The target is the flagellar protein FliJ from Nitrospina sp.

Target sequence: MAPEPWGDILMKFRLDSLLKLRTNQERLEQLGLAKIQAHLIKQQQELDVIDSGKRRSQASLKQKWSRPIQSDTLILYHNFERGLQANQEKQEKVVAATEEQAVAQRAELTEAMRKRRMLQILKEKEYLRLKKQEQKTETAFLDEIASNQWLMRSR

Starting minibinder sequence: MTEEEKKIARLFAKAFLERIDPMEKIIDEQEKSDKDGHSDSSDSLYKSFREMFKEARKQARRILKR

Predicted structure:
Amino acid sequence: MAPEPWGDILMKFRLDSLLKLRTNQERLEQLGLAKIQAHLIKQQQELDVIDSGKRRSQASLKQKWSRPIQSDTLILYHNFERGLQANQEKQEKVVAATEEQAVAQRAELTEAMRKRRMLQILKEKEYLRLKKQEQKTETAFLDEIASNQWLMRSR
Amino acid sequence: MTEEEKKIARLFAKAFLERIDPMEKIIDEQEKSDKDGHSDSSDSLYKSFREMFKEARKQARRILKR
């Protein structure tokens, strides 16, 4: 008994619908990773600003001052350097956390790609099965025509 | 504190303010460019920078006032 044709149509519809869902999920994960990567670049740029500020502050103290530096002035520069160091340490933690988020998001994207690929393979197998079935049906139809022509001729 | 010592302290405080002004401008510009997608961590960092600059300017102006 031949398989029910609506069963094949229903399976194809469900595979197409699920593949569309998985493709959208993969696209969303790709967008999420791109967003985290952009954020990471900005956070790294902020570290560069802090490093530049530390070098400028150190250069200001080294510049052409042959006179004794007052304690109030040294305290001013020291407190600013301490503030820059605290901000650097805080920013380094933000960069590390963002890097962990990128690793986690890349894992989510890899899983979404795997799930989509598995459905693509299943859909391709089903397409080949249906094409093989179509060829069998066509061959049986042509054989029937040829047999009928032979019977018509012998009458 | 002598008048000469006050004059030297004012020179250092002015040089300090001239060095931090470009840094503050760069950070302000980065905050503006970051406003449509920033995280809570970025907001905390910009607040920390603003407080650091505010305190540094306050201390520098105290020296200049002498």

All structures and binding effects described here are predicted by computation, and none is measured in a laboratory.

## R50Y

What happens when R50, in the binder's second helix, becomes tyrosine? The mutant is far inferior by the score to the starting design, which remains the template, the best design so far.

R50 has no stable contact with the target, yet with tyrosine the binder cannot be placed reliably. The replacement trades a positive charge for an aromatic ring, but the contacts do not explain why this matters so much.

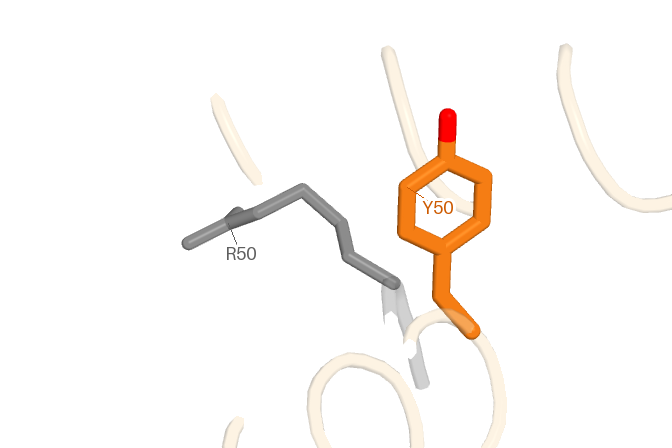
R50Y is shown with the old side chain in gray and the new one in orange; target residues, blue in these close-ups, are too distant to appear here. The close-ups each come from a single predicted structure, whose polar contacts are dashed; the text follows the consensus of the predictions, so the two can differ.

## I20R

How does arginine fare in place of I20, in the binder's first helix? The predicted effect is strongly negative, and I20 stays.

The isoleucine rests against target F80, a ring that binder F16, M52 and F53 also touch. The mutant has no dependable binding arrangement, plausibly because a long, charged side chain fits poorly in this nonpolar cluster.

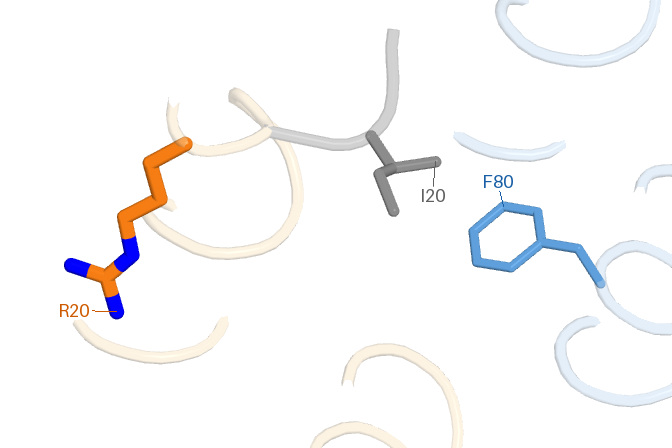
Binder replacement I20R is shown beside target F80.

## A15L

What does the first-helix replacement A15L do? It is favored by the calculation, and this mutant becomes the template.

Alanine only grazes target W65 and Y77, and leucine only grazes target S60 and Y77. Elsewhere, binder R19 gains a hydrogen bond to the backbone of target R56, and binder S48 gains one to target K90. Binder M23, I27 and S42 lose contacts with target G53, V49 and Q43, respectively. The benefit may come from a small resettling of the interface, since leucine itself touches so little.

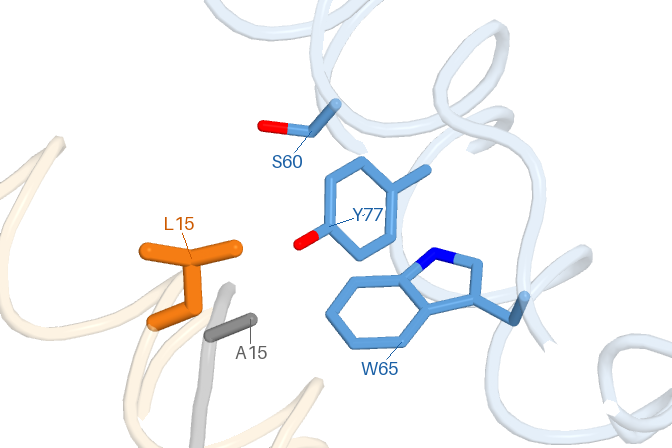
A15L is shown with target S60, W65 and Y77.

## A60R

What follows from A60R, in the binder's second helix? The mutant underperforms badly in silico and is set aside.

A60 lies against target L76, whereas the arginine mutant finds no convincing position on the target. Alanine lets helices approach closely, so a large, charged group probably lacks both room and a suitable partner beside this leucine.

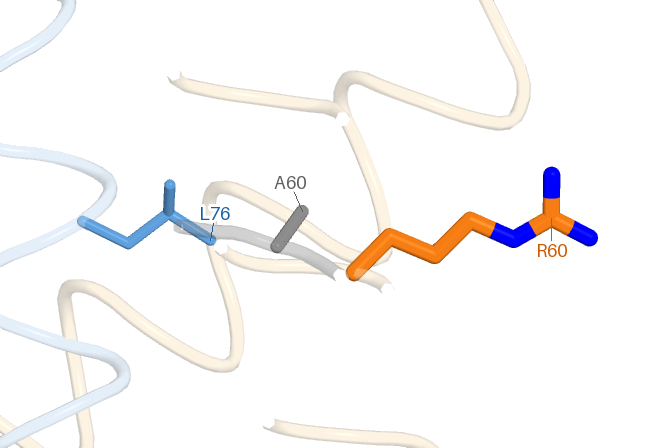
A60R is shown next to target L76.

## R66K

How does lysine compare with R66, the binder's C-terminal residue? The predicted effect is about neutral, and the template keeps arginine.

R66 both leans on target D72 and forms a salt bridge with it, while lysine retains only the bridge. Binder I27 regains its contact with target V49, and binder S48 loses its hydrogen bond to target K90. Either positive side chain seems an adequate partner for the aspartate.

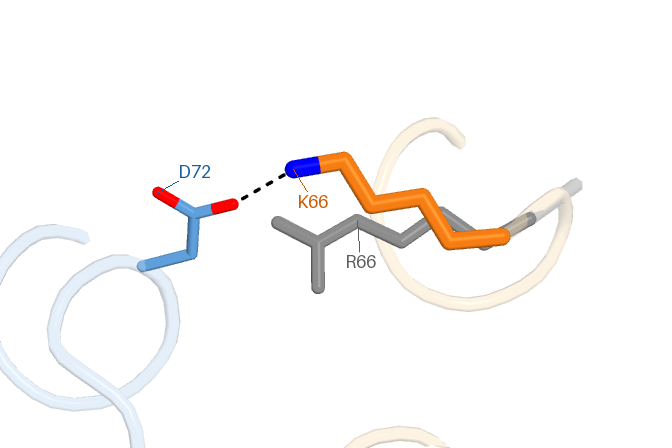
R66K is shown with target D72.

## Q30L

What is the effect of leucine in place of the binder's Q30? It is expected to reduce affinity sharply, so the template is unchanged.

This first-helix glutamine lies against target K42 and E46, and with leucine no trustworthy complex emerges. Both target residues are charged, so a polar amide probably suits them better than a hydrocarbon that screens them from water.

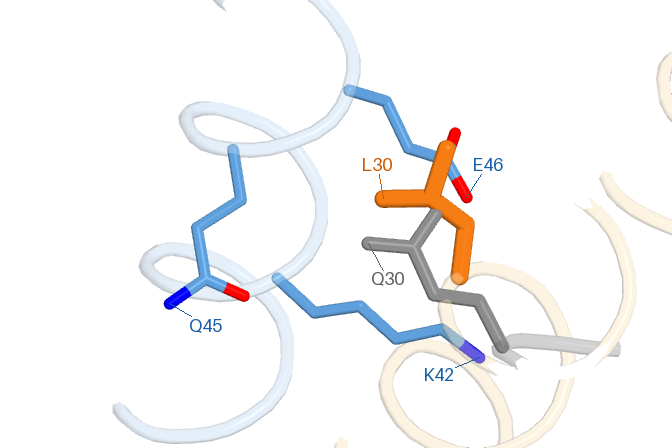
Q30L is shown with target K42, Q45 and E46.

## I63P

How does I63P, near the end of the binder's second helix, affect the design? It is heavily disfavored by the calculation and is dropped.

I63 touches target D72 and L76, but the mutant's placement is uncertain. Proline lacks the backbone NH needed for a helical hydrogen bond, so it may distort the helix end as well as remove the isoleucine's packing.

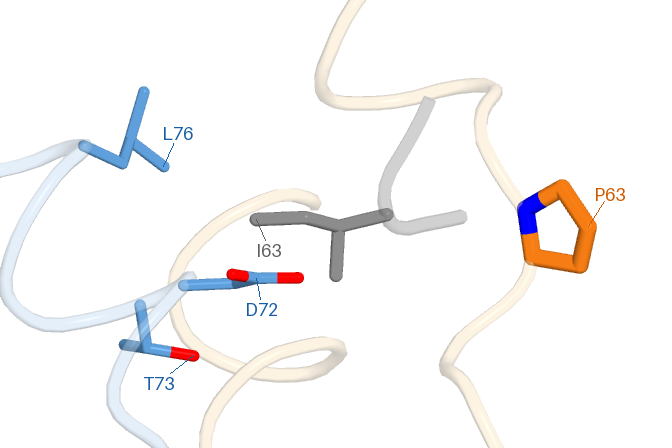
I63P is shown with target D72, T73 and L76.

## L15F and F53W

What happens when the binder takes L15F and F53W together? The mutant is far inferior by the score, and neither replacement is kept.

In the template, L15 brushes target S60 and Y77, while F53, in the second helix, sits against target F80. The mutant has no well-defined bound position. Either larger side chain could crowd its surroundings, but their effects cannot be separated.

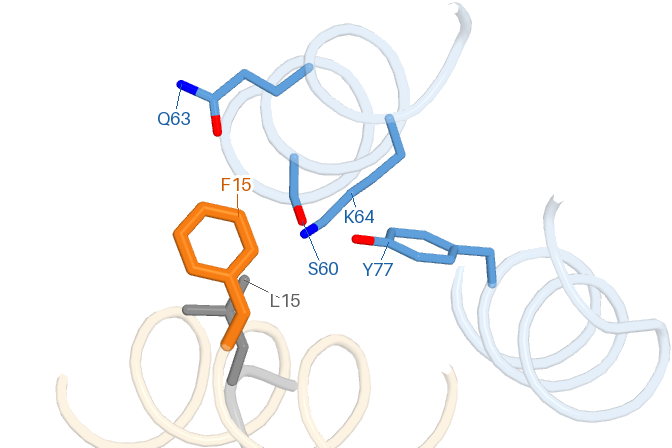
L15F is shown with target S60, Q63, K64 and Y77.

## M23Q and F53W

What if F53W is paired with M23Q, in the binder's first helix? The predicted effect is strongly negative, and the template stands.

M23 covers a nonpolar patch formed by target V49, I50 and L84, and the mutant yields no reliable contacts to compare. Glutamine may be too polar for that patch, or tryptophan too bulky beside target F80. F53W is common to this mutant and the previous one, which raises suspicion without isolating it.

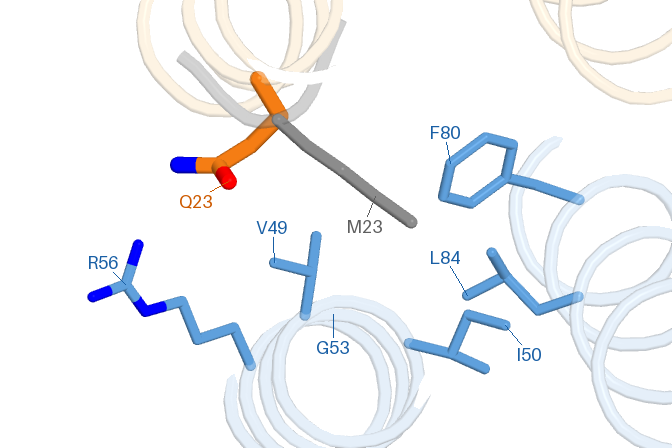
M23Q is shown with target V49, I50, G53, R56, F80 and L84.

## M52A

What comes of shortening the binder's M52 to alanine? The replacement is expected to reduce affinity greatly, and methionine stays.

From the second helix, M52 reaches target F80, G83 and L84. Glycine has no side chain, so it leaves a hollow on a helix that methionine can occupy. Alanine probably cannot reach into it, and the mutant's binding position is unresolved.

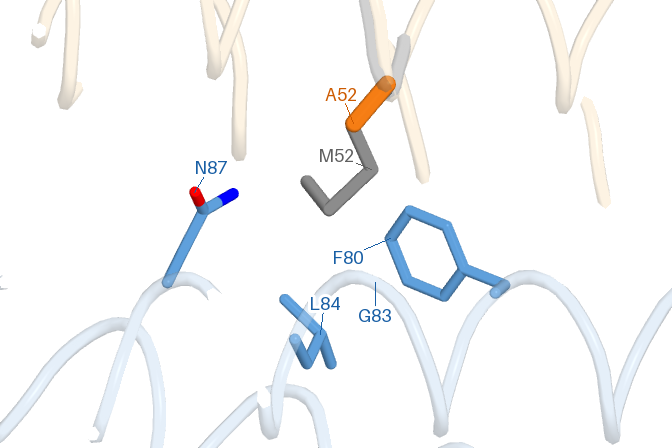
M52A is shown with target F80, G83, L84 and N87.

## F53Q and A56T

How do F53Q and A56T, both in the binder's second helix, fare together? The pair underperforms by a wide margin in silico and is discarded.

Both original residues touch target F80, and the mutant cannot be placed with confidence. Glutamine removes an aromatic partner, while threonine adds a hydroxyl and a branch close to the backbone. Either could upset the nonpolar packing around the target's ring.

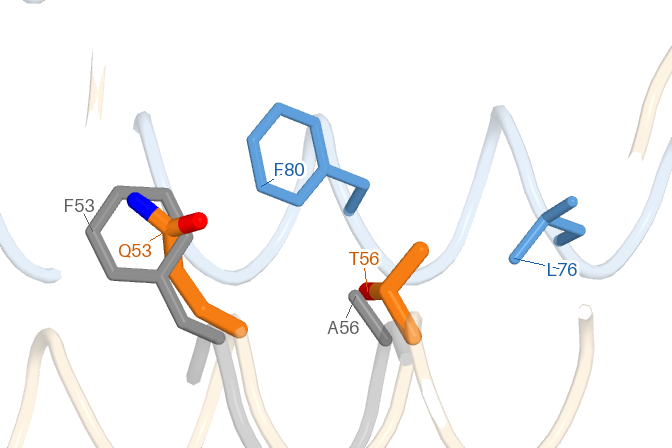
F53Q and A56T are shown with target L76 and F80.

## M52F

What does phenylalanine do in place of the binder's M52? It is strongly disfavored by the calculation, and M52 is retained.

The fit against target F80, G83 and L84 gives way to an uncertain complex. Since alanine also fares poorly, being nonpolar is apparently not enough. The site seems to call for methionine's combination of reach and flexibility.

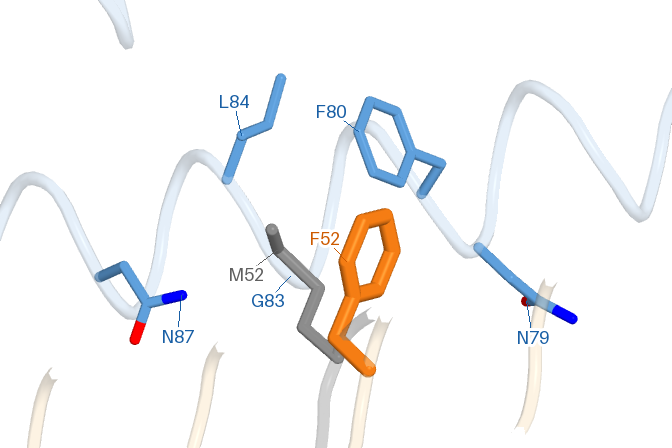
M52F is shown with target N79, F80, G83, L84 and N87.

## S48T

What results from S48T, which adds a methyl group to the binder's second helix? The mutant is far inferior by the score, so serine remains.

S48 forms hydrogen bonds to target N87 and K90. Threonine keeps the hydroxyl, yet no dependable binding arrangement results. Its methyl group may crowd the site or turn the hydroxyl away from its partners.

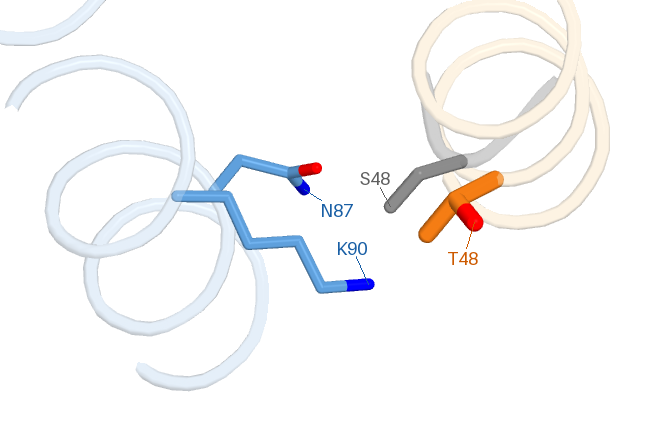
S48T is shown with target N87 and K90.

## F49M

How does methionine compare with the binder's F49? The mutant outperforms the template in silico and takes its place, carrying both A15L and F49M.

Both side chains reach from the second helix to target I50 and N87. Binder A9, L15 and M23 gain packing against target Q70, S60 and G53, respectively. Binder Q30 loses its contact with target E46, and the hydrogen bonds gained with A15L disappear. A flexible methionine may let the helices settle more comfortably, though its unchanged partners offer no direct explanation.

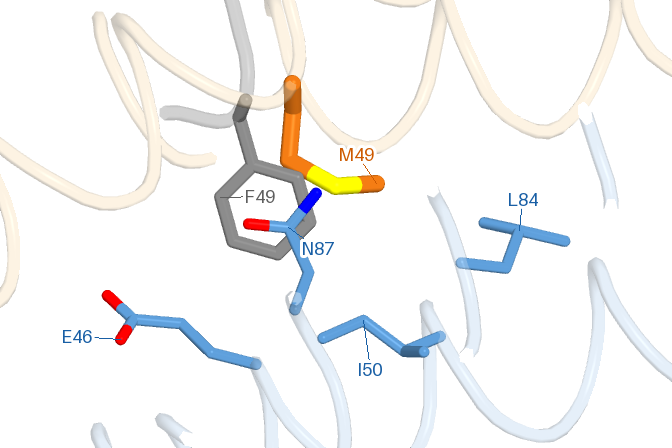
F49M is shown with target E46, I50, L84 and N87.

## L15T

What happens when the binder's L15 becomes threonine? The predicted effect is negative, and leucine is kept.

In this template L15 rests against target S60, whereas threonine makes no lasting target contact. Leucine is thus preferred to both alanine and threonine, perhaps because it reaches farther toward the target.

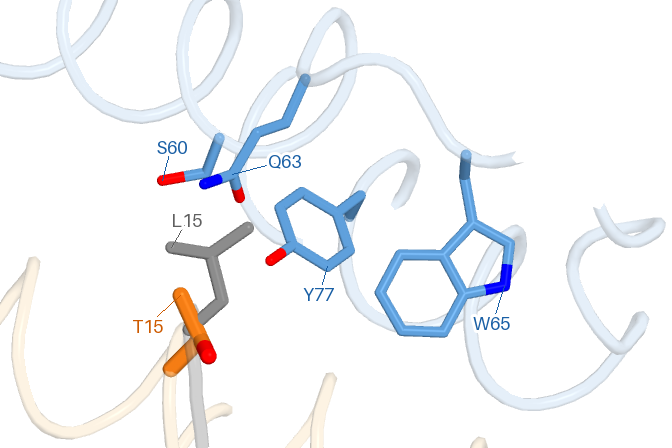
L15T is shown with target S60, Q63, W65 and Y77.

## A9L and F53Y

What is the combined effect of binder replacements A9L and F53Y? They are expected to reduce affinity substantially, and neither is carried forward.

A9, in the first helix, touches Q70 in a target loop, and binder F53 touches target F80. The mutant's placement is unreliable. Leucine may be too large beside the loop, or tyrosine's hydroxyl may be unwelcome in the nonpolar cluster, but this pair cannot tell us which.

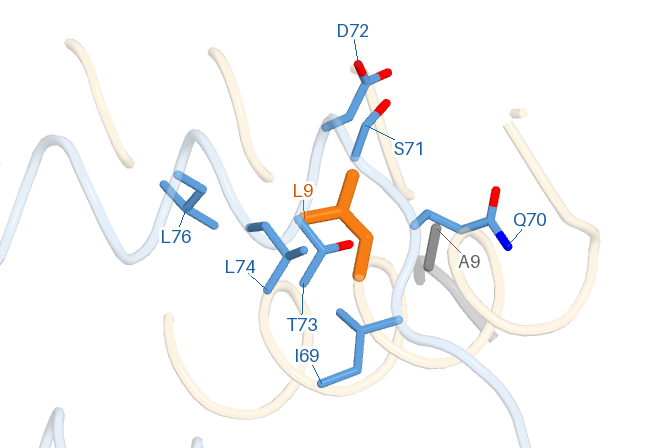
A9L is shown with target I69, Q70, S71, D72, T73, L74 and L76.

## P22D and D34F

How do P22D and D34F, both in the binder's first helix, change the design? The mutant is superior by the score and becomes the template.

Binder position 22 only skims target R56, before and after, though removing proline may steady the helix. At binder position 34, phenylalanine keeps the contact with target K42 and removes a negative charge close to target E46, probably easing repulsion. Neither replacement can take the credit alone.

Elsewhere, binder F12, M23 and A60 gain contacts with target L61, F80 and L76, respectively. Binder A9 and M23 lose contacts with target Q70 and L84, and binder S42 loses a hydrogen bond to target Q43.

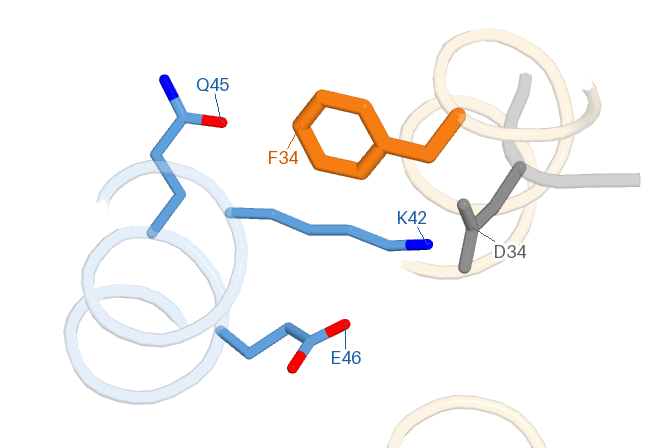
D34F is shown with target K42, Q45 and E46.

## I20F

What does phenylalanine do in place of the binder's I20? It is strongly disfavored by the calculation, and isoleucine stays.

I20 lies against target F80, while the mutant has no convincing bound arrangement. Arginine and phenylalanine differ in chemistry but are both larger than isoleucine, which suggests that space here is limited.

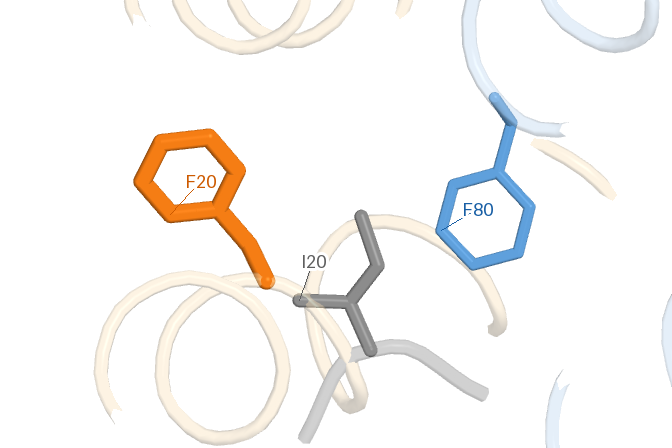
I20F is shown beside target F80.

## The resulting design

The best design overall carries A15L, P22D, D34F and F49M. It is far superior by the score to the starting design, and its interface is predicted with confidence.

Final sequence: MTEEEKKIARLFAKLFLERIDDMEKIIDEQEKSFKDGHSDSSDSLYKSMREMFKEARKQARRILKR

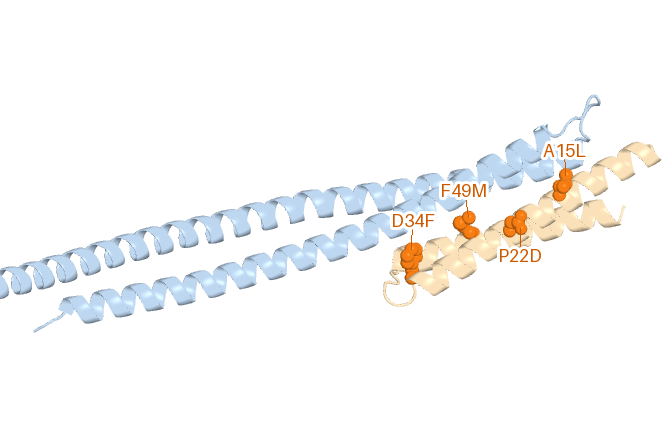
The whole final complex is shown with the target in pale blue, the binder in pale orange and the side chains that differ from the start as orange spheres.

## What this target wants from a binder

The predictions favor a closely fitted nonpolar cluster around target F80, made of binder F16, I20, M23, M52, F53 and A56. Single replacements support isoleucine at 20 and methionine at 52, while the evidence for M23, F53 and A56 comes only from paired ones. Binder F12 and L45 extend the modelled interface toward target W65 and Q91, respectively, though they, like F16, are untested.

Around this core, the calculation prefers binder leucine at 15, flexible methionine at 49 against target I50, and small A60 with I63 against target L76. Among polar binder residues, it favors S48 for hydrogen bonding to target N87 and Q30 near target K42 and E46, and it accepts arginine or lysine at 66 opposite target D72. Binder D22 and F34 are favored as a pair.

The predictions argue against added bulk at binder positions 20, 48 and 60, a short or rigid side chain at 52, leucine at 30 and proline at 63. They also disfavor tyrosine at binder position 50, a reminder that a residue without steady target contacts is not necessarily free to change.